# Mutating a minibinder against an SCP2 sterol-binding domain

The surface this binder covers is a pair of helical stretches and their neighboring loops, where exposed aromatic and methionine side chains lie beside positively charged ones. It belongs to an SCP2 sterol-binding domain-containing protein from Thermanaerothrix.

Target sequence: MSENPTPACFDLVAMLAQRFDPAAARGQEGEIQFFFSGAESGACYLRMTKTACTFHLGEALYPKLTLRVDCDVWKAILRGELTWEKAMMERRFLATGSFPLLAQMPRIFKFG

Starting binder, 88 residues: QKELKLLFAYATDDFFMLVFRKGDKNYLALGDKDGELTIEDISDFDESDADADYEDEDDGVFFDSLKEFLKKLKKKPKAKKKFLKALQ

Predicted structure:
């Protein structure tokens, strides 16, 4: 059920956990850390195992991939209005860690 | 003339992203079809991620060979020239 007309960025990350495709992830495991800035700020992460993905508030100890992005930019990426590649070239989306995992996220989590 | 080791590369028609080692440092290079190129030193890349077996995406291809990546770039001569110059 839709929670509200302007979903929080944390809810959008939690939605990715529900969209997780373990076959597309090919057995990759670890955490994807999000740090949001802008009007909605804070930290949350996704934990991937071979079969499942779960949403968590806060910070993972050793994330495989860390993403720093304004909440409005994240919304635009998930709505297909901006590609993550273009956001990176424009420095509106910053990533550290596993860049191969970053490139696979649209297939793994069915967005973009 | 330091050796260059490609750790991984990913490219679409409009974009490329690669991680390579030159000397004792790892670098992230991003480029687009218009010839924009950025290269930055990265300290947190785990080289074990470069050993993983990645599947090509709908619009993107992974490479683990500099030779094959440079073949992809031959249709983007501005980006190829800037990339090779930056490695020197």
């Amino acid at each position: 059920m839709s929670e509200n007309p302007t979903p929080a960025c944390f809810d959008l990350v939690a939605m990715l956990a529900q969209r997780f495709d373990p076959a597309a992830a090919r057995g990759q495991e670890g955490e994807i850390q999000f740090f949001f800035s802008g009007a909605e700020s804070g930290a949350c992460y996704l934990r991937m195992t071979k079969t499942a993905c779960t949403f968590h508030l806060g910070e993972a100890l050793y994330p495989k991939l860390t993403l720093r992005v304004d909440c409005d930019v994240w919304k635009a990426i998930l709505r297909g209005e901006l590609t993550w590649e273009k956001a990176m070239m424009e420095r509106r989306f910053l990533a550290t860690g596993s860049f191969p995992l970053l490139a696979q996220m649209p297939r793994i989590f069915k967005f973009g | 003339q330091k050796e260059l080791k490609l750790l991984f590369a990913y490219a679409t028609d409009d974009f490329f992203m690669l991680v390579f080692r030159k000397g004792d440092k790892n670098y992230l290079a991003l480029g687009d079809k218009d010839g924009e190129l950025t290269i930055e030193d990265i300290s947190d890349f785990d080289e074990s991620d470069a050993d993983a077996d990645y599947e090509d995406e709908d619009d993107g291809v992974f490479f683990d060979s500099l030779k094959e990546f440079l073949k992809k770039l031959k249709k983007k001569p501005k980006a190829k020239k800037k990339f090779l110059k930056a490695l020197q």

At the start, the binder's strands covered the target's Trp84, Met88, Met89, Phe99, Pro100 and Ala103, while an acidic binder loop reached the target's Arg26, Lys64 and Arg107. In each round, a script mutated the best binder so far, called the template. Every structure and outcome here came from a prediction model, and none was measured in an assay.

## Round 1: D56Y

In this model, D56Y appeared to leave the binder far worse at binding the target. The binder's loop residue Asp56 had only grazed the target's Arg107, and with tyrosine there, the model could not place the binder reliably. So faint an original contact did little to explain the loss.

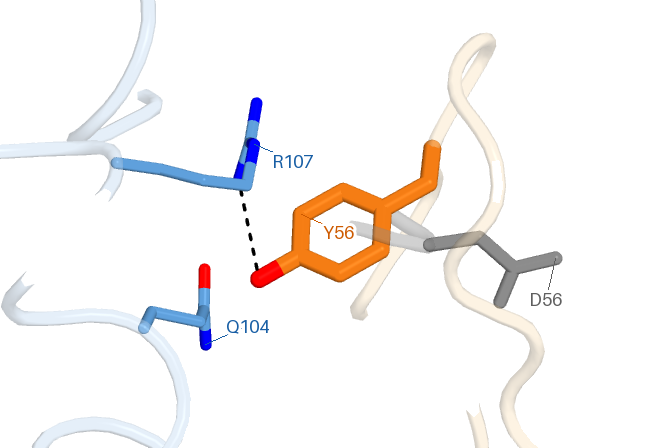
D56Y near the target's Gln104 and Arg107, with the old side chain gray, the new one orange and target residues blue. Here and below, any dashes link polar atoms that lie close in one sampled model; the text goes by what most predictions agree on, which may be fewer bonds.

## Round 2: F15R and E55Q

The F15R and E55Q pair was predicted to reduce affinity sharply. On the binder's second strand, Phe15 had rested against the target's Trp84, Glu85 and Met89, while Glu55 in the loop had formed salt bridges with the target's Arg26 and Arg107. The variant had no dependable docking position. Putting a charge on a largely greasy patch and neutralizing an arginine partner could each have contributed.

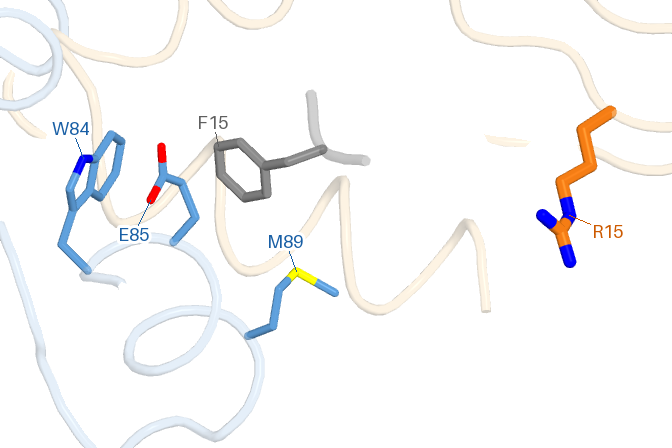
F15R beside the target's Trp84, Glu85 and Met89, with the variant overlaid on the earlier design's pose.

## Round 3: E36D, F45A and L70K

Binding was modelled for E36D, F45A and L70K, which together hurt it. Binder position 36 skimmed the target's Met89 either way, and helical position 70 made no lasting contact. Phe45 had leaned on the target's Phe99, whereas alanine only brushed Gly97. Salt bridges to the target's Lys64 and Arg26 also disappeared. Losing the aromatic ring may have loosened the loop, though its effect was not isolated.

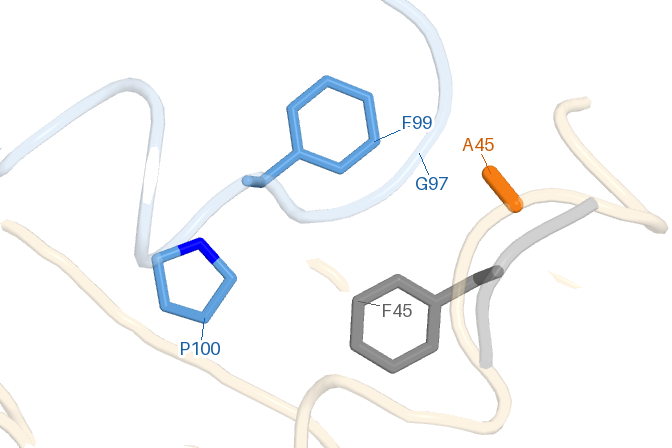
F45A beside the target's Gly97, Phe99 and Pro100.

## Round 4: E57S

E57S appeared to leave the binder better at binding in the model, and it became the template. The loop's Glu57 had made a salt bridge with the target's Arg107, which serine merely grazed, so the contacts did not explain the gain. Exposed salt bridges compete with water, and this one may have offered little in a loop already crowded with negative charge.

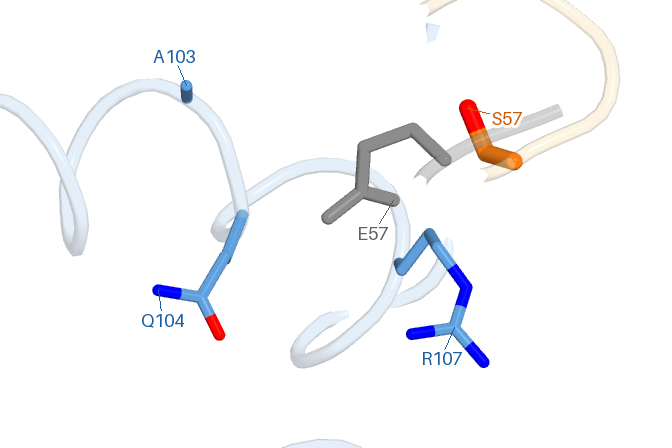
E57S near the target's Ala103, Gln104 and Arg107.

## Round 5: T38I

T38I was an affinity-neutral change in the prediction, so the template stayed. Thr38, on the binder's fourth strand, had no consistent target contact, while isoleucine reached the target's Met89 and Arg91. A branched hydrophobic side chain suits both a strand and a methionine neighbor, but the added contact brought no clear benefit.

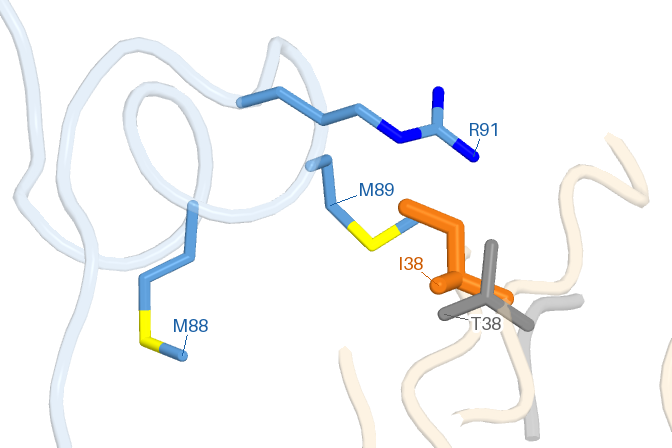
T38I beside the target's Met88, Met89 and Arg91.

## Round 6: A50V and D56Y

Together, A50V and D56Y hurt predicted binding badly and were dropped. In the binder's loop, Ala50 had skimmed the target's Pro100, and valine extended that light touch to Gly97 and Phe99. Tyr56 found no stable partner, and the binder lost its Tyr54 contact with the target's Gln104 and its Glu55 salt bridge to Arg107. Given round 1, tyrosine was the likelier cause.

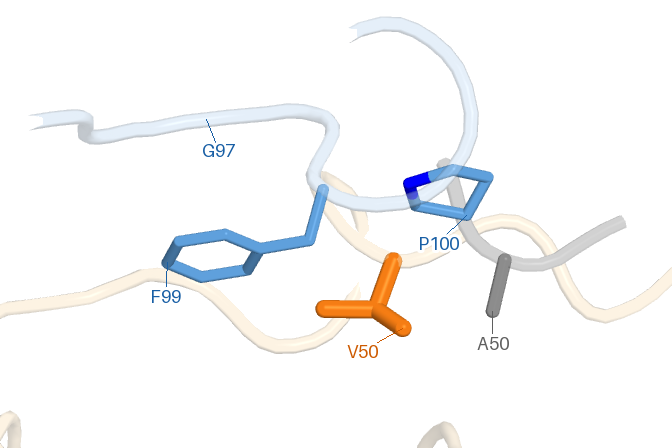
A50V beside the target's Gly97, Phe99 and Pro100.

## Round 7: D32N

In the model, D32N left the binder no better or worse at binding, and it was not kept. Both side chains, on the binder's third strand, only brushed the target's Met89. The binder's Asp49 gained contact with the target's Gly97, while Glu55 lost its bridge to Arg107, suggesting that this bridge was dispensable.

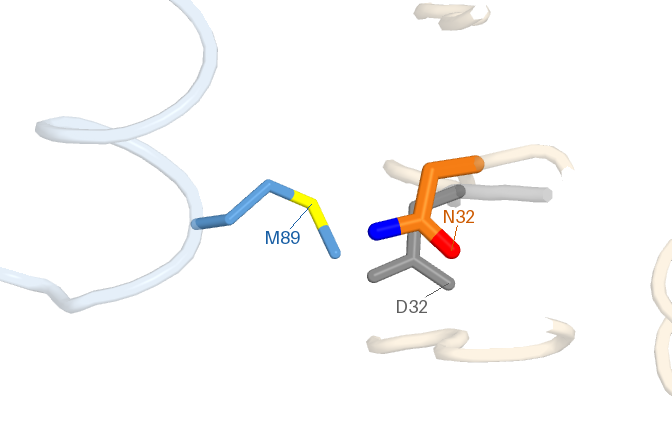
D32N near the target's Met89.

## Round 8: D49M and D56Y

The D49M and D56Y variant had lower predicted affinity than the template. The loop's Asp49 had paired with the target's Lys64 and rested on Ser98. Methionine gave up the salt bridge but lay against Gly97, with a backbone hydrogen bond to Ser98. Tyr56 again had no lasting contact, and its presence made the methionine hard to judge.

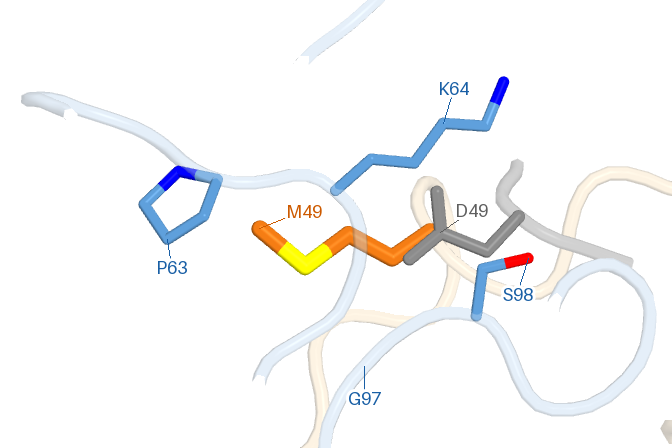
D49M among the target's Pro63, Lys64, Gly97 and Ser98.

## Round 9: F15E, I42L and F45Y

Binding was computed for F15E, I42L and F45Y, which together weakened it greatly. The binder's Phe15 had covered the target's Trp84, Glu85 and Met89, and Ile42 and Phe45 had both touched its Phe99. No trustworthy complex emerged for the variant. Glutamate would be a poor match for greasy residues and the acidic Glu85, but as in round 2, position 15 did not change alone.

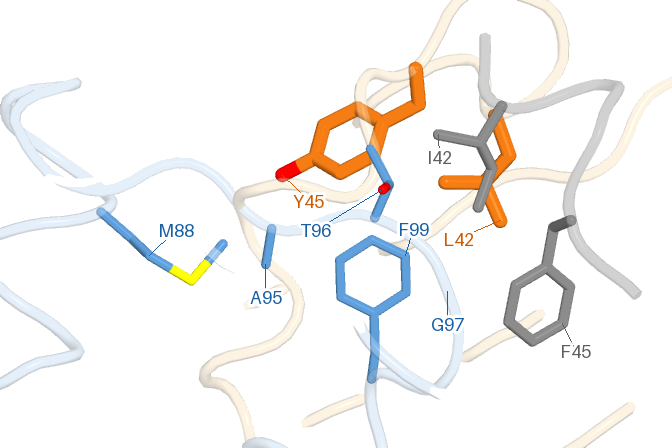
F45Y and I42L near the target's Met88, Gly97 and Phe99, with the variant overlaid on the earlier design's pose.

## Round 10: T38I and D49M

T38I with D49M appeared to leave modelled binding about where it was, and the template stood. Ile38 again reached the target's Met89 and Arg91. Met49 traded the Lys64 salt bridge for contact with Gly97 and Ser98, including a backbone hydrogen bond to the serine. The binder's Leu30 and Phe62 lost touch with the target's Met89 and Gln104, respectively, perhaps offsetting those additions.

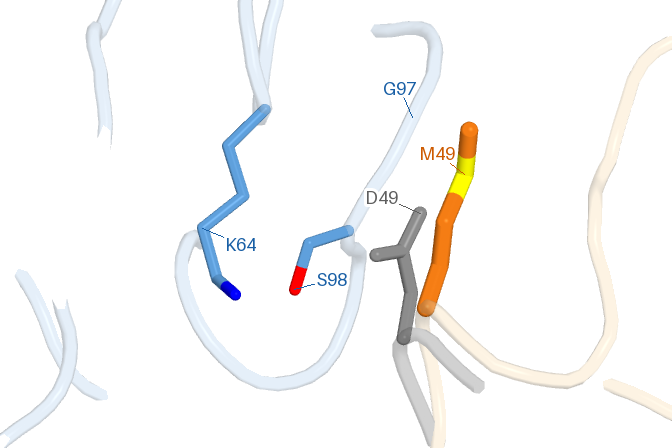
D49M beside the target's Lys64, Gly97 and Ser98.

## Round 11: D41E and D56N

The D41E and D56N pair was predicted to enhance affinity, and both mutations entered the template. Binder position 41, on the fourth strand, had no regular target contact before or after, and Asn56 lost aspartate's faint touch on the target's Arg107. Elsewhere, the binder's Phe45 and Asp49 reached the target's Pro100, and Asp49 formed a hydrogen bond to Ser98. The benefit may have come indirectly from a resettled loop, and neither mutation could be credited alone.

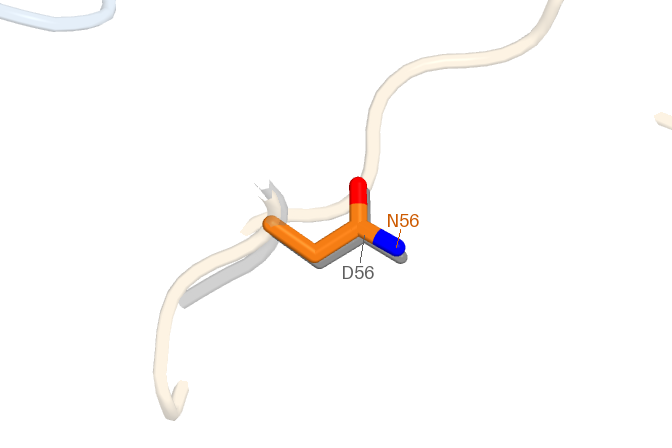
D56N, with no target residue close enough to be drawn.

## Round 12: T38I, D49M and A50V

Combining T38I, D49M and A50V helped predicted binding, and all three were carried forward. Ile38 turned a glancing contact with the target's Arg91 into packing against Met89 and Arg91. Met49 gave up aspartate's links to Lys64, Ser98 and Pro100 and settled against Gly97 and Phe99, forming a hydrogen bond between its backbone and that of Phe99. Val50 lightly touched Pro100.

The binder also gained contacts from Met17 to the target's Leu102 and from Ala52 to Pro100, and Asp53 bridged to Arg26. A more hydrophobic loop plausibly fitted this patch better. Since round 10, however, both the valine and the template had changed, so the difference could not be assigned to A50V alone.

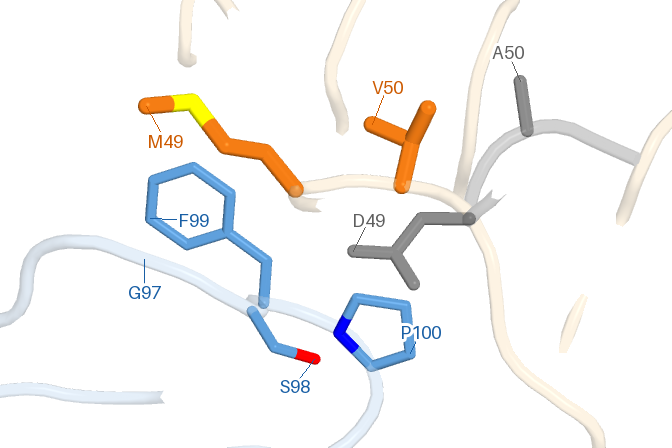
D49M and A50V beside the target's Gly97, Ser98, Phe99 and Pro100, with the old binder overlaid on the new pose.

## Round 13: S43I, D51S and N56Y

In this model, S43I, D51S and N56Y left the binder worse at binding. Among these loop positions, 43 never engaged the target and 51 touched it only lightly, around Pro100. Unlike asparagine, Tyr56 lay against the target's Gln104, but the binder's Asp53 lost its salt bridge to Arg26. The bulky ring may have gained its contact at the expense of the loop's fit.

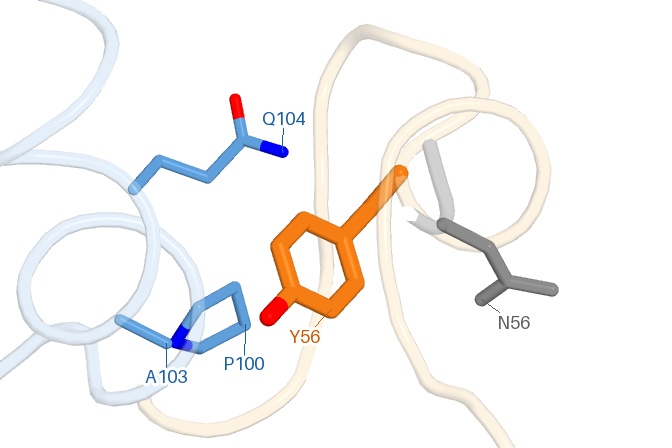
N56Y near the target's Pro100, Ala103 and Gln104, with the old binder overlaid on the new pose.

## Round 14: A52G and D58E

A52G with D58E was predicted to be affinity-neutral and was not adopted. Glycine removed the methyl group that the binder's Ala52 had placed against the target's Pro100, and loop position 58 had no persistent contact with either side chain. The alanine's contact seemed expendable in this combination.

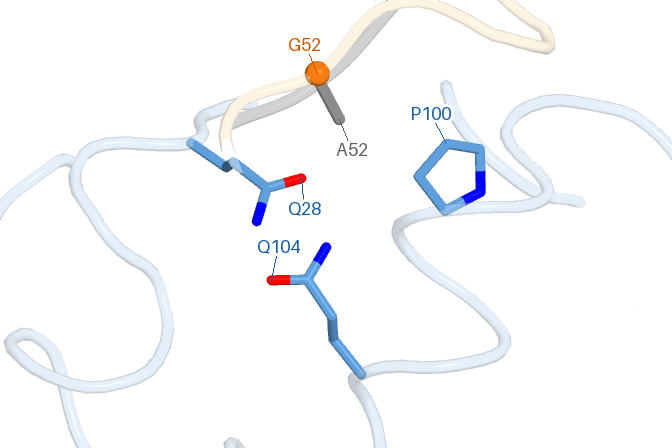
A52G near the target's Gln28, Pro100 and Gln104.

## Round 15: D58E

Modelled alone, D58E hurt binding. Neither aspartate nor glutamate engaged the target, yet the binder's Met49 lost its packing and backbone hydrogen bond with the target's Phe99, touching Ser98 instead, and Met17 lost Leu102. This suggested an indirect shift in the loop. The contacts did not reveal why the same mutation was tolerated alongside A52G.

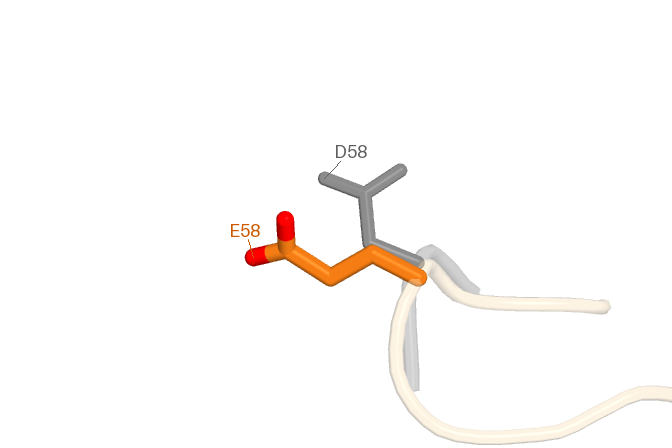
D58E, with no target residue near enough to appear.

## Round 16: T12K, E40S and A52G

T12K, E40S and A52G together appeared to weaken binding in the model. Position 12, on the binder's first strand, only skimmed the target's Glu85, even as lysine. On the fourth strand, serine lost Glu40's salt bridge to the target's Arg91, while Gly52 again let go of Pro100. Because A52G had been tolerated in round 14, the missing bridge was a reasonable but unconfirmed suspect.

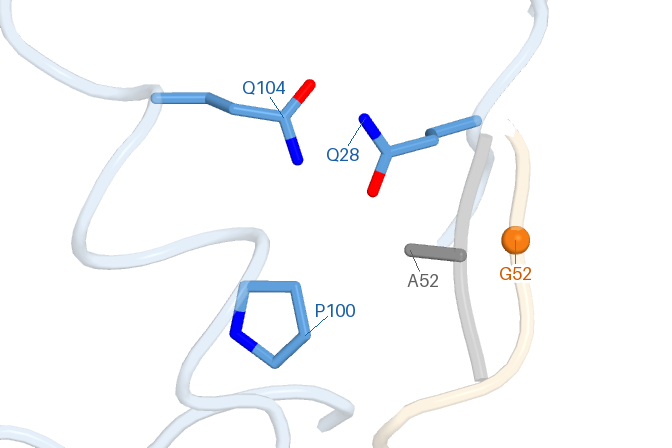
A52G with the target's Gln28, Pro100 and Gln104.

## Round 17: E55D, N56Y and D58E

The E55D, N56Y and D58E variant reduced predicted affinity. Aspartate kept the charge of the binder's Glu55 but lost its salt bridge to the target's Arg26, perhaps for lack of reach. Tyr56 newly met the target's Pro100 and Gln104, and Glu58 grazed Arg107. As in round 15, the binder's Met49 came away from the target's Phe99, so the new contacts may not have made up for those lost.

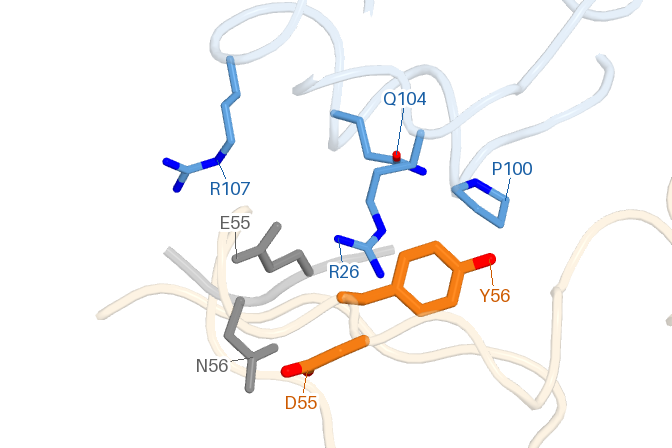
E55D and N56Y among the target's Arg26, Pro100, Gln104 and Arg107.

## Round 18: A52G and N56Y

Binding was computed for A52G with N56Y, which hurt it, leaving the template unchanged. Gly52 lost the target's Pro100, and Tyr56 added only a faint touch on Arg107. The binder also lost Glu55's bridge to the target's Arg26 and Phe62's contact with Gln104, again consistent with tyrosine unsettling the loop.

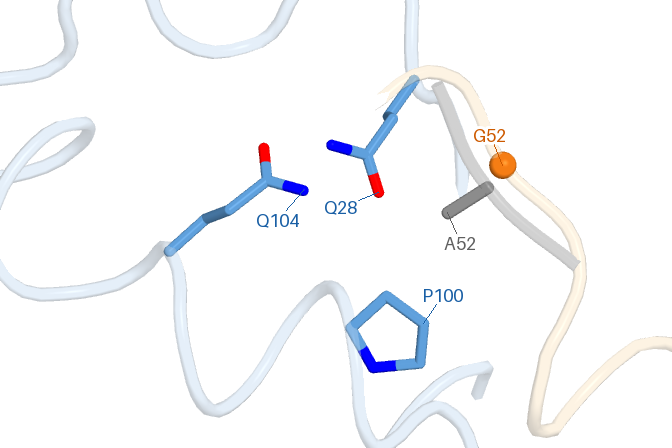
A52G alongside the target's Gln28, Pro100 and Gln104.

## The best design

The round 12 design was the best overall, carrying T38I, D41E, D49M, A50V, D56N and E57S. It was predicted to bind far better than the starting binder, and the model was confident in its interface.

Final sequence: QKELKLLFAYATDDFFMLVFRKGDKNYLALGDKDGELIIEEISDFDESMVDADYENSDDGVFFDSLKEFLKKLKKKPKAKKKFLKALQ

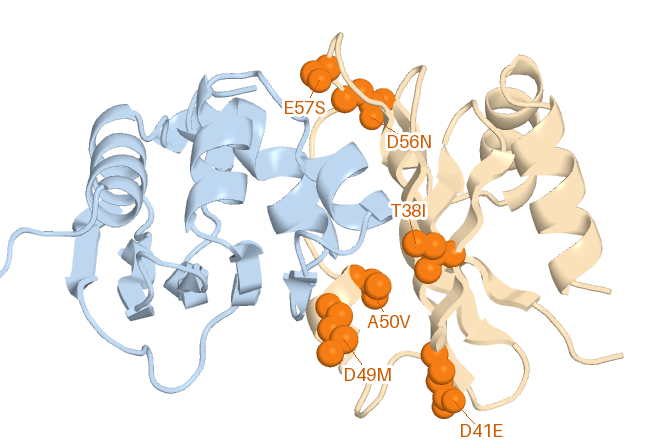
The whole final complex, with the target pale blue, the binder pale orange and side chains that differ from the start shown as orange spheres.

## What this target wants

The predictions favor a hydrophobic strand face at the center. The binder's Phe8, Met17, Val19 and Leu28 surrounded the target's Phe99, while Phe15, Leu30 and Ile38 covered the patch around Trp84, Met88 and Met89. Aromatic Tyr10, Tyr54 and Phe62 lined the target's Ala103 and Gln104. In the binder's loop, Met49 with Val50 was favored in combination with other changes, with Met49 bonded backbone to backbone with the target's Phe99.

At the rim, the model favors selective use of charge. The best design kept acidic Glu40 opposite the target's Arg91, and Asp53 and Glu55 opposite Arg26, but did without salt bridges to Lys64 and Arg107. Small, neutral serine was preferred at binder position 57, and asparagine suited 56 when introduced with D41E.

The clearest thing to avoid is tyrosine at 56, since every variant carrying it was predicted to bind worse. Glutamate at 58 was also unfavorable on its own. Charged residues at 15, replacing Phe45, and altering Glu40 or Glu55 all look risky, although each was tested only alongside other mutations.